Our target is a DUF3168 domain-containing protein.

Target sequence: MTVYQVMDNLKSFILDAVKEAHLTTKNNEGKIPSVILGYLDPLDSEKDEQEDFPYIIIRYMDDQSEGDSSNLKLKLIFGVYSEDFLGWVDVLHLFELVKIAILKRPVFDFYTIDKPIKSSIPEEQPYPYFYGFMDLNLTIPQIQVEGV

Starting minibinder: NDEERIAYLIAQYRRLAARLEAALAAAAADSDSDSSSSSSAIEAEIEDLRNSMIIVRMLLWRLARRRPRR

Predicted complex (target, then binder):
């Protein structure tokens, strides 16, 4: 499996984990975050930036081959738009949904999500936008075709 | 109001970059000492600043590359 195929599979898993999110802060009630591979598109001249929120970006950081496997580092970037100063609460809620889903099923057909799972909210938030980060380390078997 | 938002984000970028540069300098100075506890705090600050810089850079990129009106 390629790194992209792993990321695309993880996208589907995260979408399922957050499909019943009940975000509660202003501007987010009833919304389900989109999950985006890699990078956001440039803003459309006819659209406001907040229309893309909430979202979760799956960002490739690096990978390293380690003999019969490789270690893939991904960063999840959670973005929430909220005018009530409590957008970080919705970020924490999304952290919980994703973290619980991973802890229930950390092993996939062609990769494993390793522990620890590190989540953080940066000290400075660019109000009215709130962000959080979750660092994931994945193990991808590289020599499964060669057998045991 | 893109101009005001871009100006705000540029100011944030400069402030975060200065803090990151200072933290990296402190990490380099700390590697010459035996204290392991200050190394952990500096490392956490560096990661926080790098994450914050990702956000600001992403937001600036999206605004700076906004498609022109037709």
């Amino acid at each position: 499996m390629t790194v992209y195929q792993v990321m695309d599979n993880l996208k589907s898993f995260i979408l399922d984990a957050v499909k019943e999110a009940h975000l509660t802060t202003k501007n987010n009630e009833g919304k389900i975050p989109s999950v985006i591979l890699g990078y956001l598109d440039p803003l459309d001249s006819e659209k406001d930036e907040q229309e893309d929120f909430p979202y979760i970006i799956i960002r490739y950081m690096d990978d390293q081959s380690e003999g019969d496997s490789s270690n893939l580092k991904l960063k999840l970037i959670f973005g929430v738009y909220s005018e009530d100063f409590l957008g970080w609460v919705d970020v924490l809620h999304l952290f919980e949904l994703v973290k619980i889903a991973i802890l229930k099923r950390p092993v996939f057909d062609f990769y494993t999500i390793d522990k620890p799972i590190k989540s953080s909210i940066p000290e400075e938030q660019p109000y009215p936008y709130f962000y959080g980060f979750m660092d994931l380390n994945l193990t991808i078997p590289q020599i499964q075709v060669e057998g045991v | 109001n893109d101009e005001e938002r871009i100006a705000y984000l540029i100011a944030q970028y400069r402030r975060l970059a200065a803090r990151l540069e200072a933290a990296l300098a402190a990490a380099a100075a700390d590697s010459d000492s035996d204290s392991s506890s200050s190394s952990s705090a500096i490392e956490a600050e560096i990661e926080d600043l790098r994450n914050s810089m990702i956000i600001v850079r992403m937001l600036l990129w999206r605004l700076a590359r906004r498609r022109p009106r037709r």

Every structure and every change in binding described here is a computed prediction, not a measurement.

## Step 1

We begin with Arg19Tyr + Ser52Trp + Pro68Tyr in the binder, and predicted binding is greatly reduced. Arg19 gives up salt bridges to the target's Glu123 and Glu124, while a bulky tryptophan replaces a serine that just grazes target Pro122 and Glu124. Lost charge or crowding could be responsible, but the variant cannot be placed reliably. The starting design remains our parent sequence.

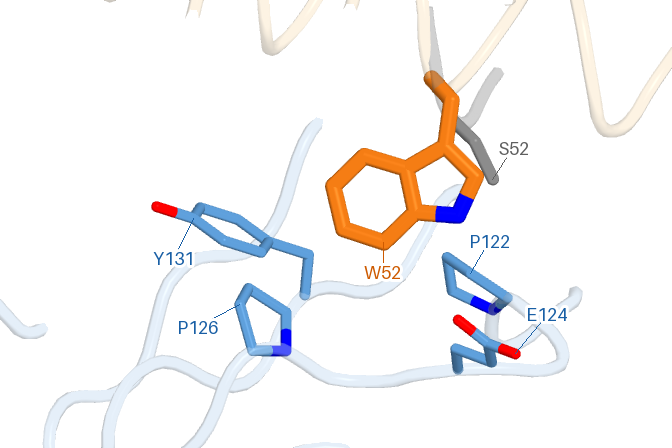
Ser52Trp, with the old side chain in gray, the new one in orange, and target Pro122, Glu124, Pro126 and Tyr131 in blue. Dashes in these pictures mark polar contacts in a single prediction; some don't hold up in repeat predictions, and the text doesn't count them.

## Step 2

With Arg19Asn + Ile55Trp + Arg62Phe, predicted affinity is far lower. In the parent sequence, Ile55 rests on the target's Tyr131 and Phe133. Arg62 lies against target Leu40 and Leu43, hydrogen-bonds to the Asp41 backbone and pairs with Asp52. Phenylalanine can supply neither polar interaction, though with three substitutions and no dependable structure, we cannot apportion the loss.

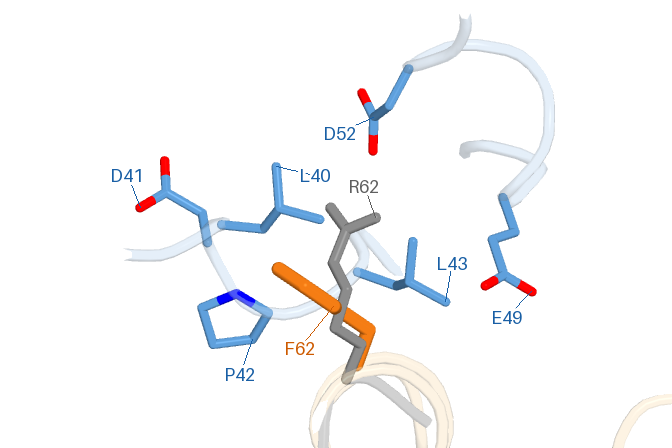
Arg62Phe, overlaid on the earlier pose, near target Leu40, Asp41, Leu43 and Asp52.

## Step 3

Leu16Arg + Glu47Lys + Leu59Phe reduces predicted binding. Lys47 removes a negative charge near the target's Asp135, and Phe59 meets target Glu49 and Tyr129. However, binder Arg19 loses its bridge to target Glu124, and binder Leu63 leaves target Leu43. Those losses may outweigh the local gains.

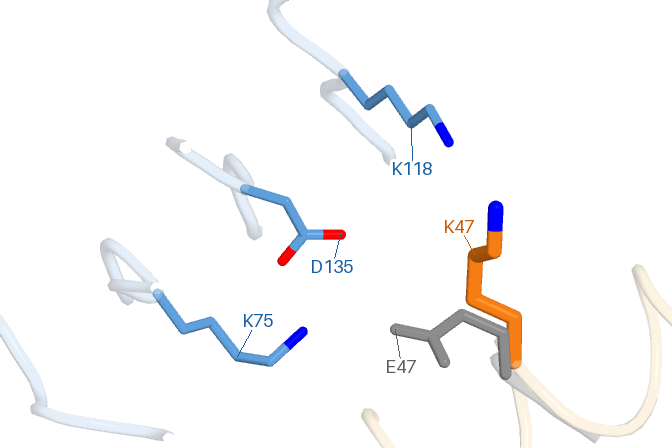
Glu47Lys beside target Lys75, Lys118 and Asp135.

## Step 4

Next comes Leu59Ile + Arg62Thr + Pro68Thr, and predicted affinity is lower. Ile59 settles among the target's Pro126, Tyr129 and Tyr131, but the short Thr62 trades the arginine's whole network for contact with target Glu49. The binder shifts, and its Arg5, Arg15 and Arg19 lose salt bridges, suggesting that Arg62 helps hold it in position.

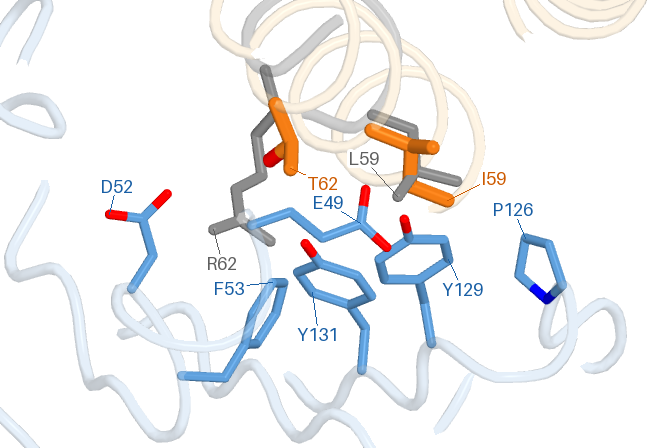
Arg62Thr + Leu59Ile, with the old binder overlaid on the new pose, near target Glu49, Asp52, Pro126, Tyr129 and Tyr131.

## Step 5

Ile42Ala + Val56Leu leaves predicted binding essentially unchanged. Neither position touches the target consistently, before or after, which fits that result. We keep the parent sequence.

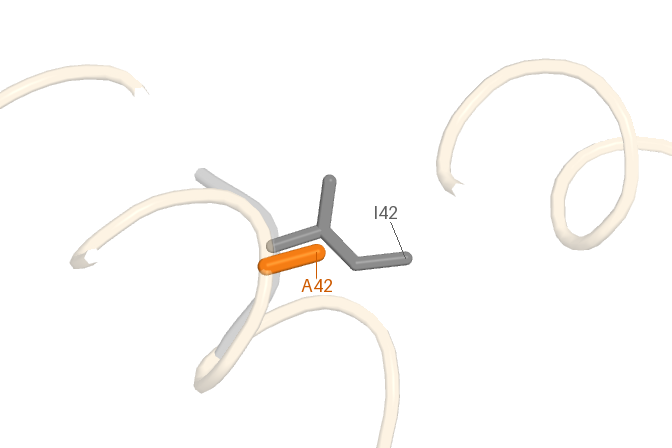
Ile42Ala, with no target residue near enough to draw.

## Step 6

For Asn1Gly + Tyr8Ile + Ser52Gly, predicted binding is improved. Positions 1 and 8 make no lasting target contact, and Gly52 only brushes the target's Pro122. The gains appear elsewhere: binder Leu16, Ile54 and Ile55 now lie against target Glu124, Phe133 and Pro122, respectively. Removing the serine side chain may let its neighbours approach, though its effect is not isolated. All three substitutions enter the parent sequence.

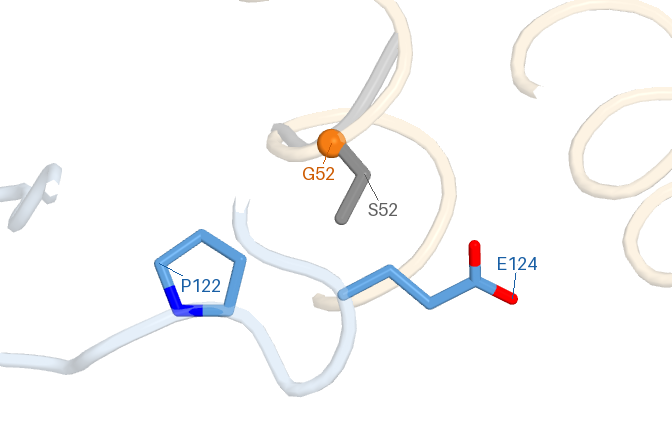
Ser52Gly next to target Pro122 and Glu124.

## Step 7

Arg15Glu + Glu47Gln + Arg67Ile lowers predicted affinity. Gln47 exchanges a salt bridge with the target's Lys118 for hydrogen bonds to Lys118 and Asp135, and the Ile67 backbone bonds to target Ser45. Meanwhile, target Glu124 loses both the Arg15 bridge and its contact with binder Leu16. Reversing a charge near this acidic loop is a plausible cause.

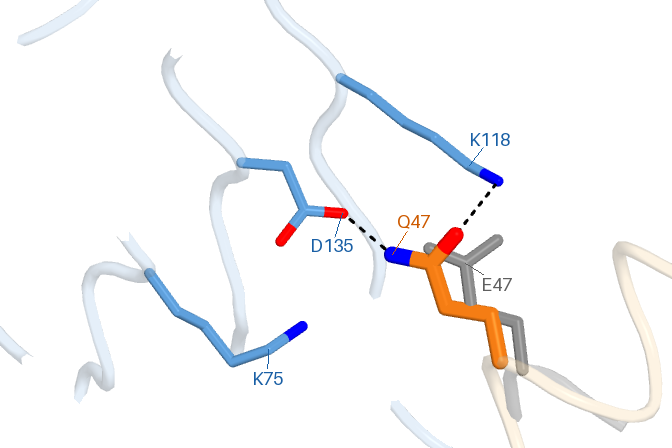
Glu47Gln with target Lys75, Lys118 and Asp135.

## Step 8

After Met58Gly + Arg62Glu, predicted binding falls sharply, and no reliable complex emerges. Glycine removes the side chain that covers the target's Leu40, Ile57 and Tyr131, and can loosen a helix. Glutamate puts a negative charge where arginine pairs with target Asp52. Either could be costly.

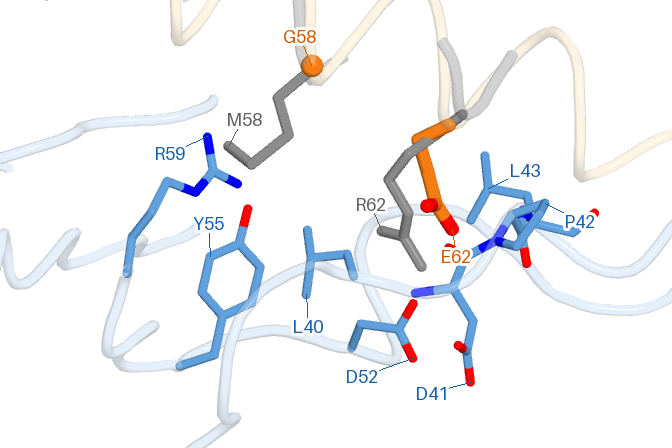
Arg62Glu + Met58Gly, overlaid on the earlier pose, near target Leu40, Leu43, Asp52 and Tyr55.

## Step 9

Now take Gln12Arg + Val56Leu: predicted affinity is higher. Where Gln12 only skims the target, Arg12 forms a salt bridge with its Glu124, and Leu56 presses against the same glutamate. Binder Arg15 and Arg19 relinquish their bridges to it, while Asn51 and Met58 gain contact with target Pro122 and Ile77, respectively. Val56Leu brought no evident gain in step 5, which points toward Arg12 or the combination, although the background differs. Both are carried forward.

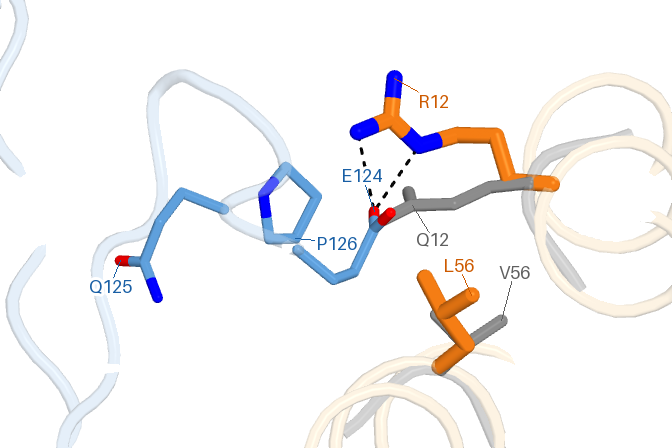
Gln12Arg + Val56Leu beside target Glu124, Gln125 and Pro126.

## Step 10

Arg19Val + Ile55Leu gives much lower predicted affinity than the new parent sequence. Valine cannot keep Arg19's bridge to the target's Glu123. Leucine branches differently from isoleucine and may fit less well among target Pro126, Tyr131 and Phe133. Without a trustworthy structure, both explanations remain tentative.

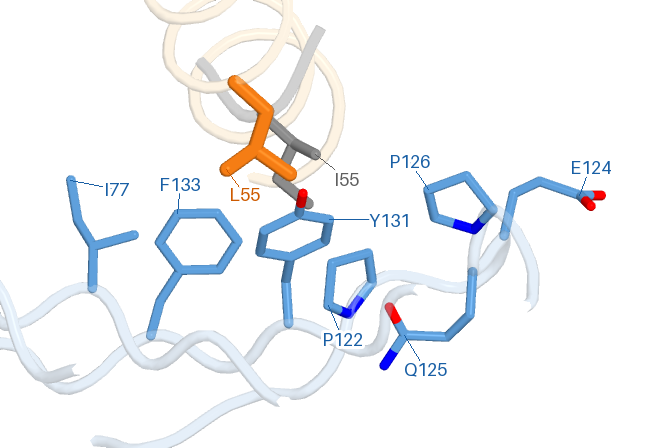
Ile55Leu among target Pro122, Pro126, Tyr131 and Phe133.

## Step 11

With Glu47Gly + Ile55Leu + Met58Phe, predicted binding is strongly reduced. Gly47 loses the bridge to the target's Lys118. Leu55 keeps target Tyr131 but misses Pro126 and Phe133, and Phe58 exchanges target Ile77 and Tyr131 for Leu40 and Tyr55. Both replacements are still hydrophobic, so shape may matter here, alongside the lost charge.

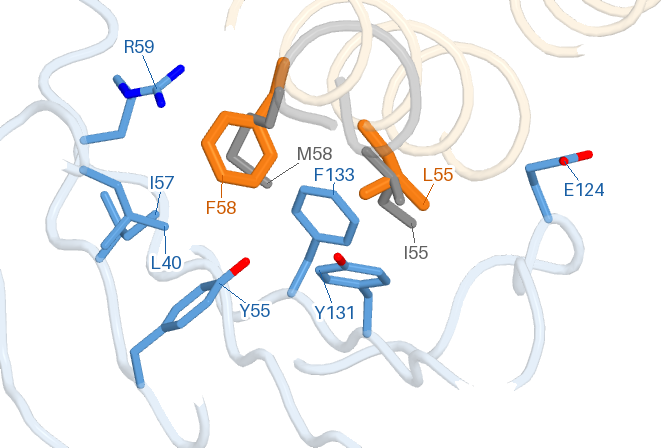
Met58Phe + Ile55Leu with target Leu40, Tyr55, Ile57, Tyr131 and Phe133.

## Step 12

Arg12Ile + Leu16Asn + Ile55Gln brings a large drop in predicted affinity. The target's Glu124 loses its bridge to binder Arg12 and its packing against positions 16 and 56, although Arg15 pairs with it again. Gln55 hydrogen-bonds to that glutamate's backbone but gives up target Pro126 and Phe133. The new polar contacts apparently cannot compensate.

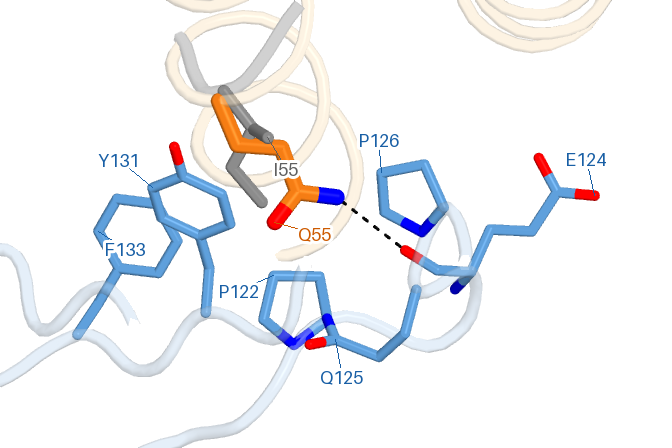
Ile55Gln near target Glu124, Pro126, Tyr131 and Phe133.

## Step 13

For Ile54Met + Leu56Ala, predicted affinity is lower. Met54 keeps the target's Lys75 but swaps Phe133 for Ile77. Ala56 no longer reaches target Glu124, and binder Leu16 loses it too. Bridges to Glu124 from binder Arg15 and Arg19 return without rescuing the design, hinting that close packing matters as well as charge.

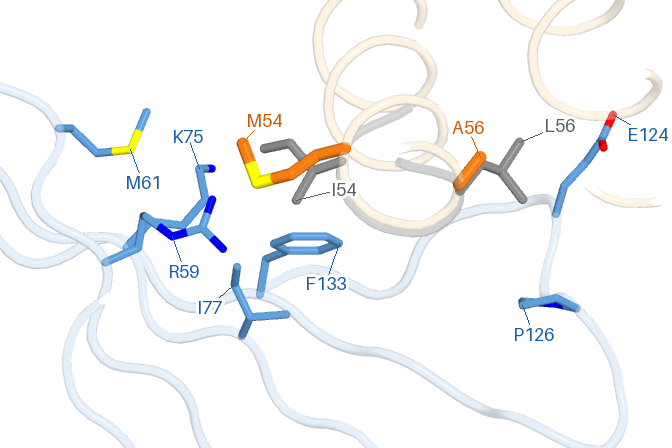
Ile54Met + Leu56Ala with target Lys75, Ile77, Glu124 and Phe133.

## Step 14

Leu59Ile + Pro68Ala makes little difference to predicted binding. Position 59 moves its contact from the target's Pro126 to Tyr131, and position 68 loses a glancing touch on target Ser45. Binder Arg67 also loses backbone hydrogen bonds to target Leu43 and Ser45, so these may be dispensable. The parent sequence stays.

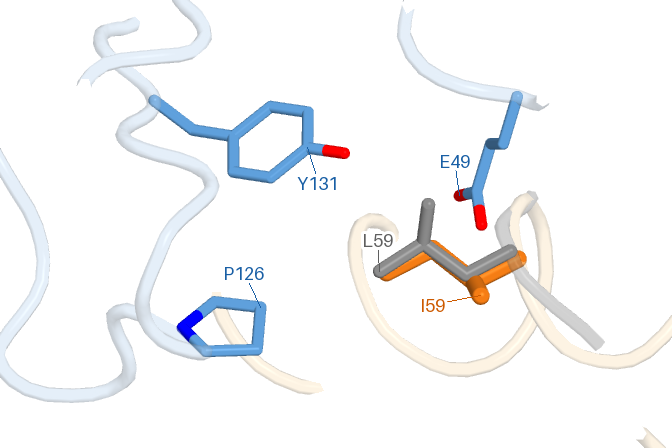
Leu59Ile near target Glu49, Pro126 and Tyr131.

## Step 15

With Arg12His + Arg66Val, predicted affinity is far lower. Histidine, shorter and mostly neutral, fails to bridge to the target's Glu124. Val66 still touches target Leu43, but loses Ser45 and the hydrogen bonds to the Asp44 and Lys47 backbones. Two separate regions lose contacts together, so we cannot single out either substitution.

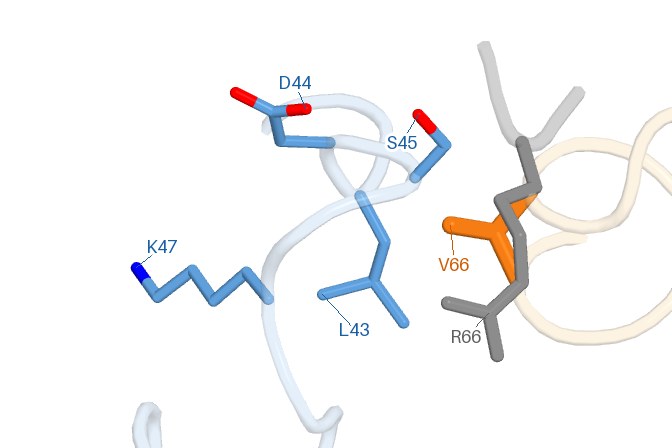
Arg66Val beside target Leu43, Asp44, Ser45 and Lys47.

## Step 16

Under Asp48Glu + Arg66Gly, predicted binding is reduced. Glu48 preserves the aspartate's contacts with the target's Pro122 and Glu123 backbone. Gly66 retains only a faint touch on target Leu43, and binder Arg65 and Met58 leave target Pro42 and Ile57, respectively. The missing arginine is the likelier cause.

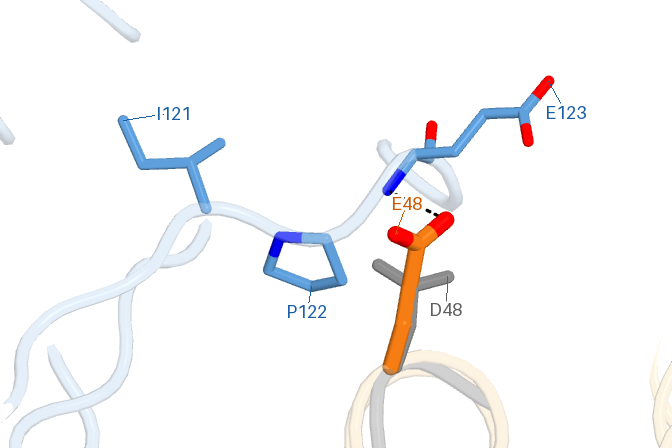
Asp48Glu alongside target Ile121, Pro122 and Glu123.

## What this target wants

The best design by predicted binding comes from step 9 and carries Asn1Gly + Tyr8Ile + Gln12Arg + Ser52Gly + Val56Leu.

Its sequence is: GDEERIAILIARYRRLAARLEAALAAAAADSDSDSSSSSSAIEAEIEDLRNGMIILRMLLWRLARRRPRR

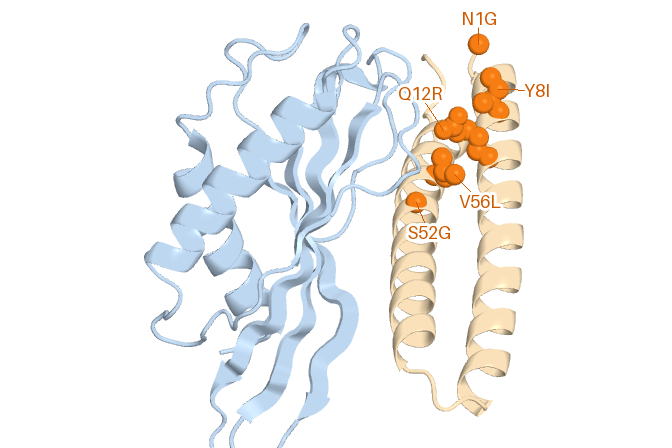
The whole final complex, with the target in pale blue, the binder in pale orange, and side chains that differ from the start as orange spheres.

The predictions favor a closely fitted hydrophobic centre, with binder Ile54, Ile55 and Met58 covering the target strands that carry Ile57, Ile77, Tyr131 and Phe133. Beside it, binder Glu47, Asp48 and Asn51 make polar contacts with target Lys118, the Glu123 backbone and Lys75, respectively.

They also favor arginines facing two acidic target loops. Binder Arg12 and Arg19 pair with target Glu124 and Glu123, accompanied by leucines at 16 and 56 and a small residue at 52. Binder Arg62 and Arg66 lie along the target's loop around Leu43 and hydrogen-bond to its backbone, with Arg62 also reaching target Asp52.

The predictions disfavor designs that remove those arginines, put bulk at 52, shrink Leu56, or replace Ile55 or Met58, even with the other hydrophobic residues tried. Because every step combines substitutions, each of these preferences is an inference from the overall pattern.